Designing a nanobody against a bacterial DUF2442 domain-containing protein

The site on this bacterial DUF2442 domain-containing protein mixes nonpolar side chains, exposed backbone and charged groups. A binder has to cover the greasy parts while compensating each polar group for the water it displaces.

The target sequence is: MRLVRIREARPLNDYRVQLTLTDGRVVERDLVPLLAGPVFEEIRNDEARFREMRVEGGTLVWPTGADLCPDVLIWGGLPPSDAASDAA

The starting nanobody is: QWQLVESGGGLVQAGGSLRLSCTASGFTGKIYYTGWYRQTAGNEREWVAFINWDGRTYYADSVKGRFTISRDNAKNTVYLQMNSLKPEDTAVYYCATEVLRSRRFHDYWGQGTPVTVSS

A model of the two together, with the target as the first chain:
């Protein structure tokens, strides 16, 4: 079993982040689609708060207590949705 | 023109249980968050519980250990199981969803389902 996790995170402009993974890859992610819900409200509305992220337990955590699923960050997936807004 | 439809509210004795349901229909965007809020007369709506798109759950301190949120993606339904109910849980409960469009979050609300917990 191979576990890939986040080793380092560097916040970028416009709610993007550069992630250094435990397998040596460096990836960049747009976090805006992931910052949904009341636990992220302070973070998504204030880039200074966004930049307070740190790596804890192999994923991103903020001082507010919010965190993100590491697998989505590592593999680049968006939330599952059967949305057809652009098609409609 | 999609709707959130809540159900499952009613009158229950203190210590009892209810299960609320929230079903989304007519879906036109990506749903990133579904949660429950509640409102008592004269107060702002307060957050109760939510389930994020990745399945993580979060609870307000006042309901931790008593309420459980879950999701059935096949039915586009989110449930709130409310156990060990107290009179202070009496409120109108609203289902809410955030949808991301053009990098902006838009909130959608159901009509509300009343819950009364008698002592």
């Amino acid at each position: 079993m191979r576990l890939v996790r986040i080793r380092e995170a560097r916040p970028l402009n416009d709610y993007r982040v550069q992630l250094t993974l435990t397998d040596g890859r460096v990836v960049e992610r747009d976090l805006v689609p992931l910052l949904a819900g009341p636990v992220f409200e302070e973070i998504r509305n204030d880039e200074a708060r966004f930049r307070e992220m740190r790596v804890e337990g192999g994923t991103l955590v903020w001082p507010t207590g919010a965190d993100l699923c590491p697998d989505v960050l590592i593999w680049g997936g968006l939330p599952p949705s059967d949305a057809a807004s652009d098609a409609a | 023109q999609w709707q959130l439809v809540e159900s499952g509210g009613g009158l229950v004795q203190a210590g009892g249980s209810l299960r609320l349901s929230c079903t989304a229909s007519g879906f036109t965007g990506k749903i990133y968050y579904t949660g429950w809020y509640r409102q008592t007369a004269g107060n702002e709506r307060e957050w109760v519980a939510f389930i994020n798109w990745d399945g993580r759950t979060y609870y307000a301190d006042s309901v931790k250990g008593r309420f459980t949120i879950s999701r059935d993606n096949a039915k586009n339904t989110v449930y709130l199981q409310m156990n060990s109910l107290k009179p202070e849980d009496t409120a109108v409960y609203y289902c809410a969803t955030e949808v991301l469009r053009s990098r902006r979050f838009h909130d959608y609300w159901g009509q509300g389902t009343p819950v009364t917990v008698s002592s």

All structures and binding effects here are computed, and none is measured. Residues are numbered sequentially along each chain, not by an antibody scheme, and CDR1 to CDR3 are the binder's variable loops. Each step makes replacements in the reference, the best design so far, which is initially the starting nanobody.

1. Imagine a binder that differs from the reference only by E98L in CDR3. The starting pose is uncertain, so E98 has no reliable contacts. How does affinity compare? Prediction: Lower. The variant's pose is also uncertain, leaving no structural explanation. E98 stays.

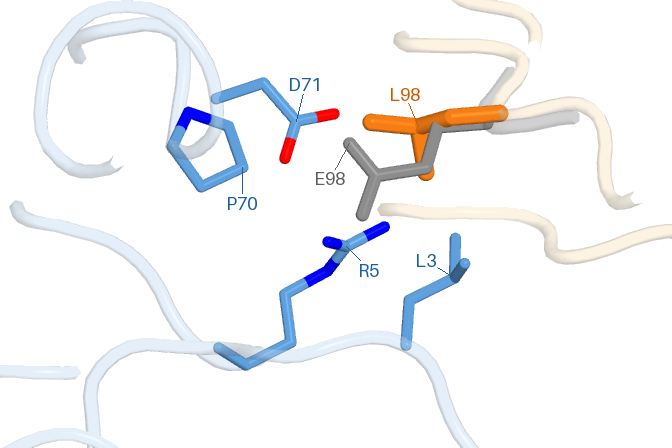
E98L, with the old binder laid onto the new pose, shows the old side chain in gray, the new in orange and target L3, R5, P70 and D71 in blue. Here and below, any dashes link polar atoms that lie close in one sampled model; the text goes by what most predictions agree on, which may be fewer bonds.

2. Which way does W53Y shift affinity, at a CDR2 position whose partners are likewise unclear? Prediction: Downward. Neither version is placed reliably on the target, so the preference for the larger ring is unexplained. W53 stays.

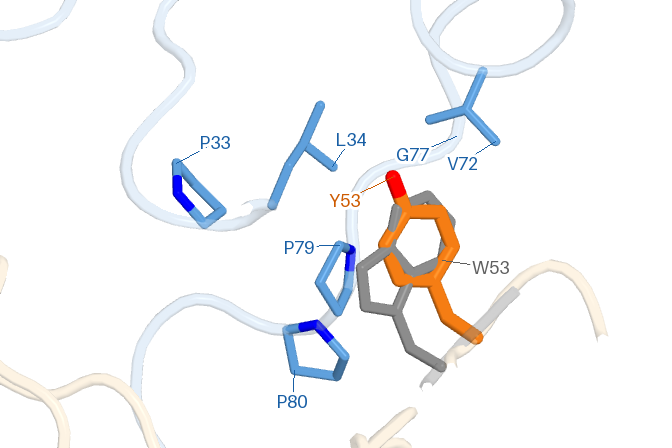
W53Y is shown with target P33, L34, V72 and P79.

3. Is F50Q, replacing a CDR2 phenylalanine with no dependable contacts, a gain, a loss or neutral for binding? Prediction: Gain. The binder now takes a well-defined pose. Its Q50 hydrogen-bonds to the backbone of target A36 and V39 and rests against G37 and V39. An amide can both donate and accept hydrogen bonds, which probably suits this exposed backbone better than a nonpolar ring does. The F50Q variant becomes the reference.

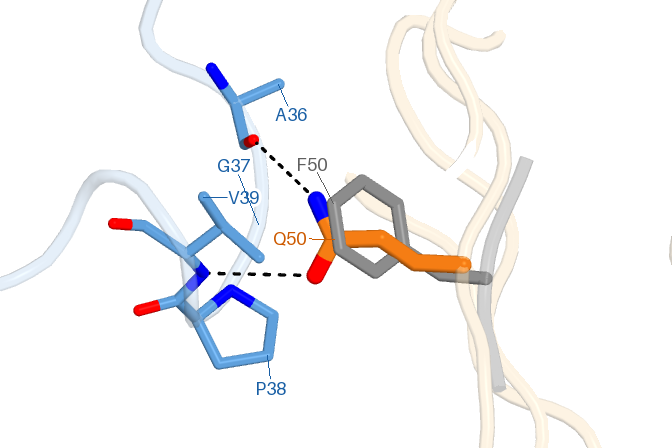
F50Q is shown with target A36, G37, P38 and V39.

4. Binder D54, in CDR2, touches target C69 and hydrogen-bonds to its backbone. Does D54K improve binding? Prediction: No, it makes binding far worse. No reliable pose remains. Lysine's long, positively charged side chain may be poorly accommodated beside this largely nonpolar patch. The reference is unchanged.

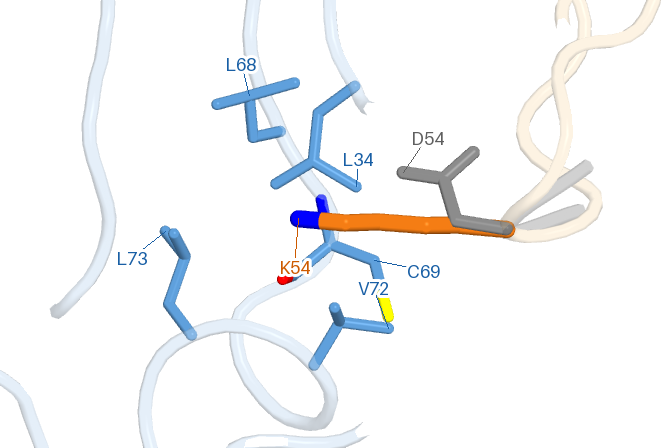
D54K, laid onto the earlier pose, is shown with target L34, L68, C69 and V72.

5. Binder R103, in CDR3, forms salt bridges with target D14 and D30, hydrogen-bonds to the D14 backbone and leans on V32. How does affinity compare with R103Q as the only change? Prediction: Much lower. The pose becomes uncertain. Glutamine can hydrogen-bond, but the acidic pair probably needs a positive partner. R103 stays.

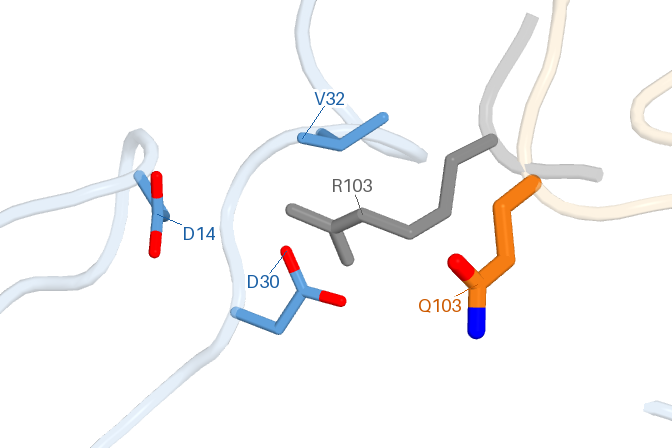
R103Q is shown with target D14, D30 and V32.

6. Which way does affinity move when R103N replaces that same partner of target D14, D30 and V32? Prediction: Downward. Binder N103 makes no lasting contact, so the lost salt bridges are a likely cause. Elsewhere, binder Y58 gains target A66, while binder Q50 and R101 lose target G37 and D86, respectively. The contacts do not clearly explain why asparagine costs less than glutamine. R103 stays.

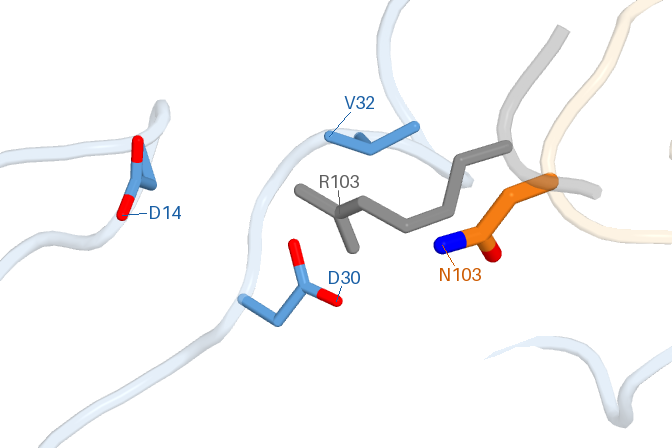
R103N is shown with target D14, D30 and V32.

7. Binder Y33, in CDR1, lies against target A36, G37 and P38. Is Y33R a gain, a loss or neutral? Prediction: A large loss. The binder can no longer be placed reliably. These small, uncharged target residues probably offer little to compensate for burying arginine's charge. The replacement is dropped.

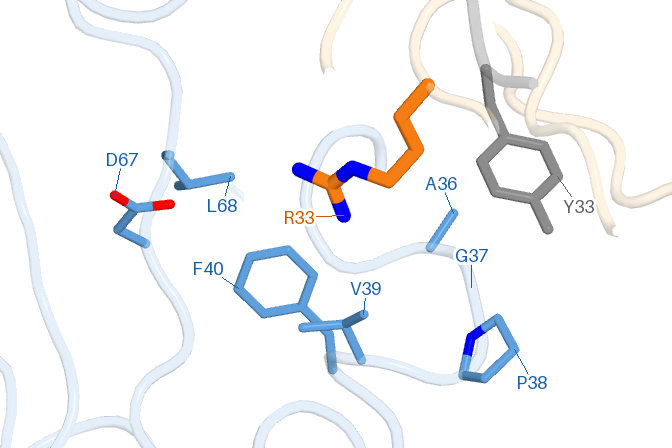
Y33R is shown with target A36, G37, P38 and their neighbors.

8. Binder F105, in CDR3, nestles against target P33, L35, A36 and R44. Does F105Q improve binding? Prediction: No, binding is far weaker. The pose is no longer well defined. A flexible polar amide is probably a poor substitute for a broad ring on this mostly nonpolar surface. F105 stays.

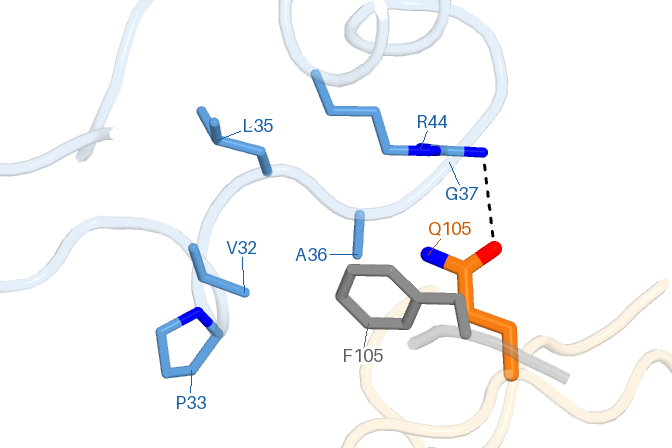
F105Q is shown with target P33, L35, A36 and R44.

9. Suppose R103I alone replaces the arginine that pairs with target D14 and D30 and touches V32. How does affinity compare? Prediction: Much lower. No dependable pose emerges. Isoleucine could in principle suit the valine, but it offers nothing to the two carboxylates, which appear to matter more. R103 stays.

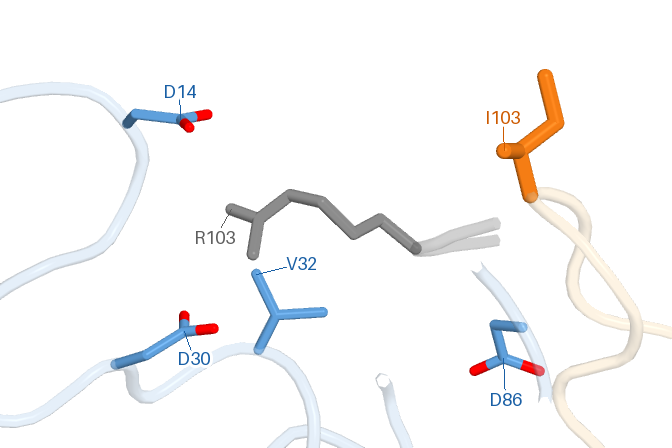
R103I, laid onto the earlier pose, is shown with target D14, D30, V32 and D86.

10. Binder R56, in CDR2, forms a salt bridge with target D67, hydrogen-bonds to the L68 backbone and touches L68 and C69. Which way does R56Y shift affinity? Prediction: Neither way, as it is about unchanged. Tyrosine still covers target L68 and C69 but gives up the polar bonds. Binder D54 and R101 also lose their packing against target C69 and D86. The ring may repay these losses, or this salt bridge may simply be worth little. The reference keeps R56.

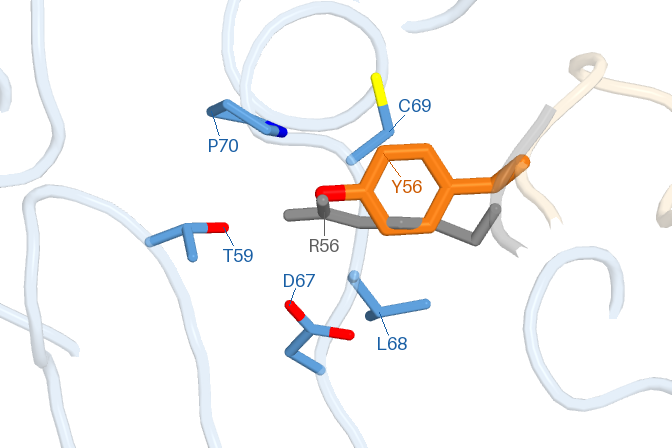
R56Y is shown with target D67, L68 and C69.

11. Binder Y33 covers target A36, G37 and P38, while binder S102, in CDR3, has no regular partner. Is Y33N with S102D a gain, a loss or neutral? Prediction: A large loss. The pose becomes unreliable. A polar amide may suit that stretch poorly, or the added negative charge may be unwelcome near the target's acids, but the effects cannot be separated. Neither replacement is kept.

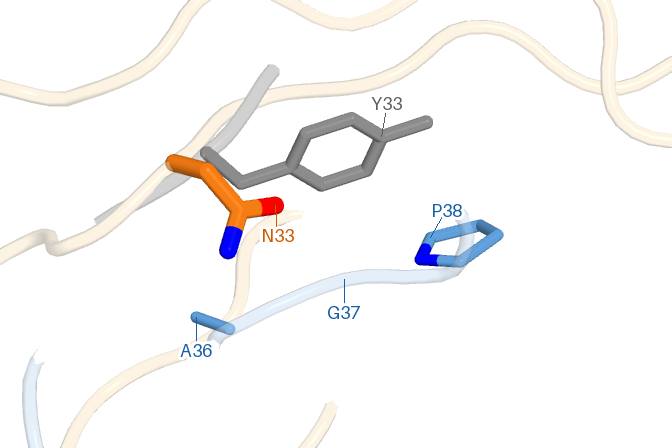
Y33N is shown with target A36, G37 and P38.

12. Does R103G, which removes the side chain reaching target D14, D30 and V32, improve binding? Prediction: No, it makes binding far worse. The binder has no clear placement. Glycine may loosen CDR3, but all the replacements tried here remove the positive charge, making that the simplest explanation. R103 stays.

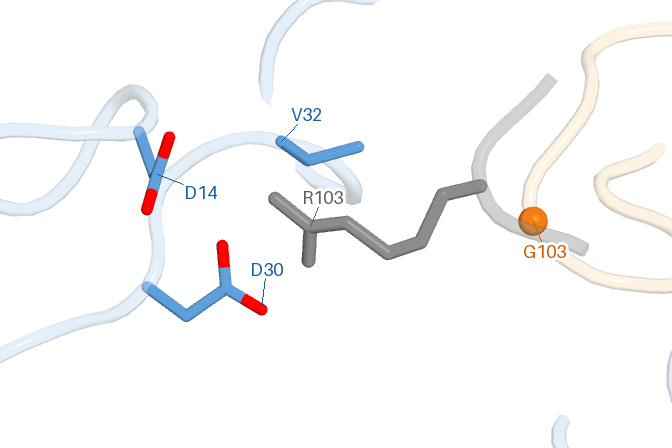
R103G is shown with target D14, D30 and V32.

13. Binder Y58, in CDR2, rests on target V39 and F40 and hydrogen-bonds to the D67 backbone. Binder F105 meets target P33, L35, A36 and R44. How does affinity compare with both Y58H and F105Q? Prediction: Much lower. The pose is uncertain. F105Q alone already brings a large predicted loss, so this says little about histidine. Both are dropped.

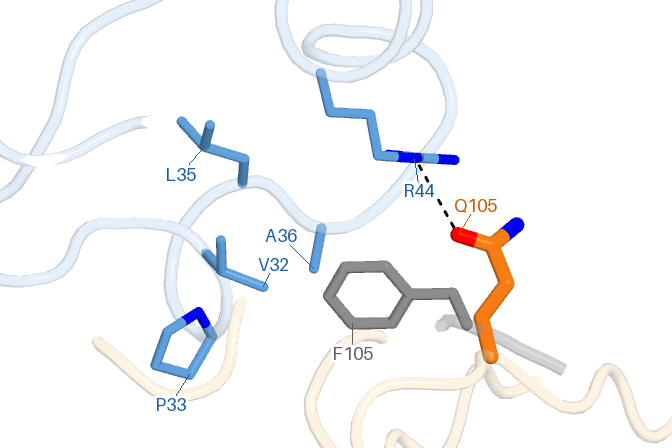
F105Q is shown with target V32, P33, L35, A36 and R44.

14. Binder N52, in CDR2, hydrogen-bonds to the backbone of target A36. Which way does N52S shift affinity? Prediction: Downward. Serine holds no steady contact, probably because it is too short. Binder W53 also loses its hydrogen bond to the target P33 backbone, and binder R101 leaves target D86. Asparagine may therefore help position its own loop as well. N52 stays.

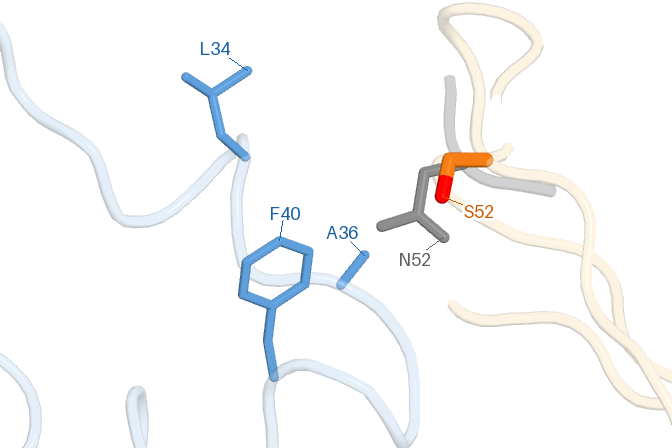
N52S is shown with target L34, A36 and F40.

15. Is D54Y, replacing the aspartate that touches target C69 and bonds to its backbone, a gain, a loss or neutral? Prediction: A large gain. Binder Y54 lies against target L34 and V72 and hydrogen-bonds to the L34 backbone. Burying nonpolar surface while still satisfying backbone probably suits this patch better than either charge does. The gain comes even though binder Y32 and W53 leave target P79 and binder R56 loses its bond to target L68. D54Y joins F50Q in the reference.

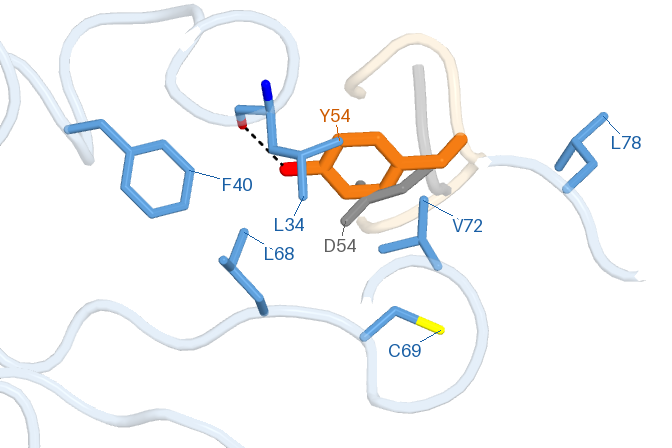
D54Y is shown with target L34, C69 and V72.

16. Does Y58R improve binding when it replaces the ring that covers target V39 and F40 and bonds to the D67 backbone? Prediction: No, binding is far weaker. Arginine only grazes target D67, and the pose shifts. Binder Y54 and E98 pick up target C69 and G37, but the binder's framework W47 leaves target P38 and V39, and binder Q50 loses its bond to target A36. The ring probably helps seat this whole face. Y58 stays.

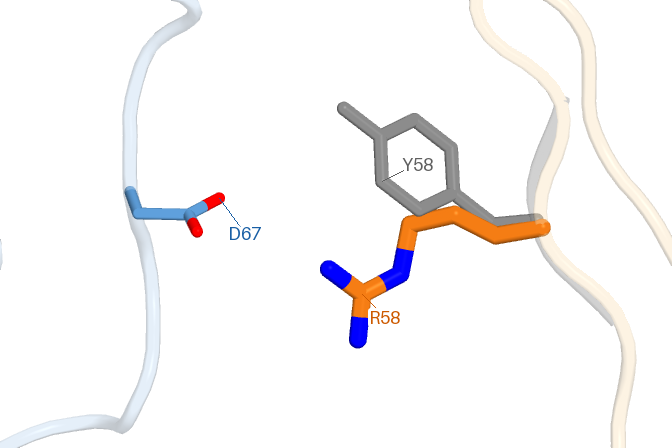
Y58R is shown with target D67, with the old binder laid onto the new pose.

17. Binder Y33 touches target A36, G37 and P38, while binder D107, in CDR3, has no lasting contact. How does affinity compare with both Y33A and D107K? Prediction: Higher. Binder A33 still touches target A36, and binder K107 forms a salt bridge with target E41. Binder Q50, W53 and E98 gain contact with target P38, P79 and G37, respectively. The charge pair may help, and alanine may allow a closer fit, but neither is tested alone. Both enter the reference.

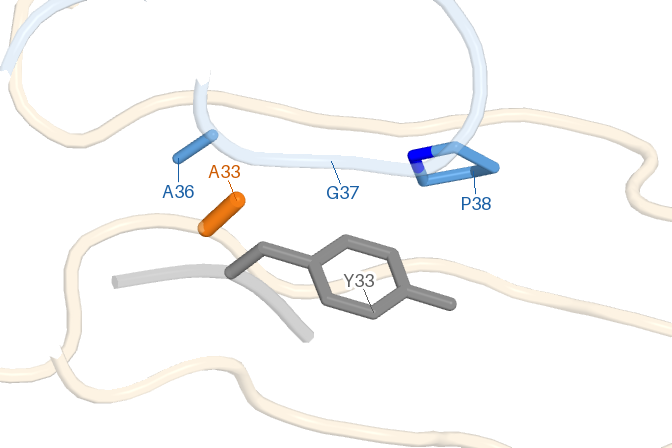
Y33A is shown with target A36, G37 and P38.

18. Binder Y32, in CDR1, touches target P33. Binder W53 hydrogen-bonds to that proline's backbone and covers target L34, L78 and P79. Which way do Y32V and W53N together shift affinity? Prediction: Downward. The new valine touches target A36, while the asparagine finds no steady partner. Binder L100 and F105 lose target V32 and P33, respectively. Lost aromatic surface is a plausible cause, though each replacement's share is unknown. Neither is kept.

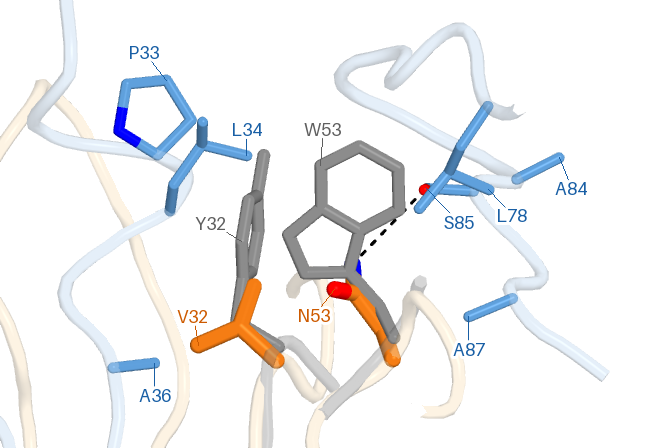
W53N and Y32V are shown with target P33, L34, A36 and L78.

19. Binder Y58 meets target V39, F40 and the D67 backbone, and binder L100, in CDR3, rests on target V32 and P33. Is Y58Q with L100F a gain, a loss or neutral? Prediction: A large loss. Binder F100 keeps leucine's partners, while binder Q58 keeps target V39, loses F40 and bonds to the G65 backbone instead. Binder Y37 and Y54 gain hydrogen bonds to target E41 and C69, but binder N52 and W53 lose their backbone bonds, and binder Y32 leaves target P33. Removing the tyrosine ring may be responsible, in line with step 16, though L100F could contribute. Both are dropped.

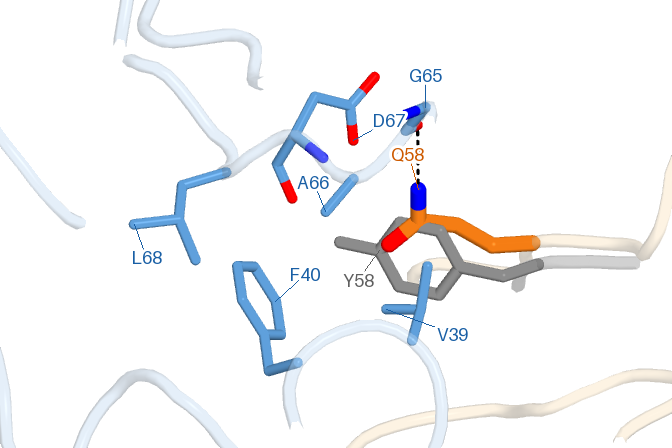
Y58Q is shown with target V39, F40, G65 and D67.

The best design overall is the reference from step 17, carrying Y33A, F50Q, D54Y and D107K. It has a confidently modelled interface and is predicted to bind far better than the start.

Its sequence is: QWQLVESGGGLVQAGGSLRLSCTASGFTGKIYATGWYRQTAGNEREWVAQINWYGRTYYADSVKGRFTISRDNAKNTVYLQMNSLKPEDTAVYYCATEVLRSRRFHKYWGQGTPVTVSS

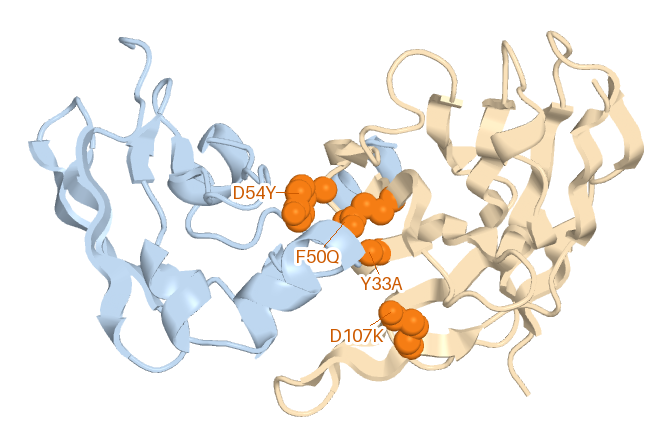
The final complex shows the target in pale blue and the binder in pale orange, with side chains that differ from the start as orange spheres.

The predictions favor a binder that covers the target's stretch from V32 to F40 while hydrogen-bonding to its backbone. On the binder, that means amides at Q50 and N52, aromatic side chains that also hydrogen-bond at W53, Y54 and Y58, and a nonpolar ring at F105. They favor arginine at binder position 103, facing target D14 and D30, whereas the salt bridge from binder R56 can be traded for tyrosine packing. A small binder residue at 33 is favored together with a lysine at 107 that reaches target E41. Binder E98, which in the final model pairs with target R44 and bonds to the G37 backbone, is preferred to leucine, though that comparison rests on uncertain poses.

The predictions argue against positive charge at binder positions 33, 54 and 58, against shortening N52 or neutralizing R103, and against exchanging the rings of Y58 or F105 for flexible polar side chains.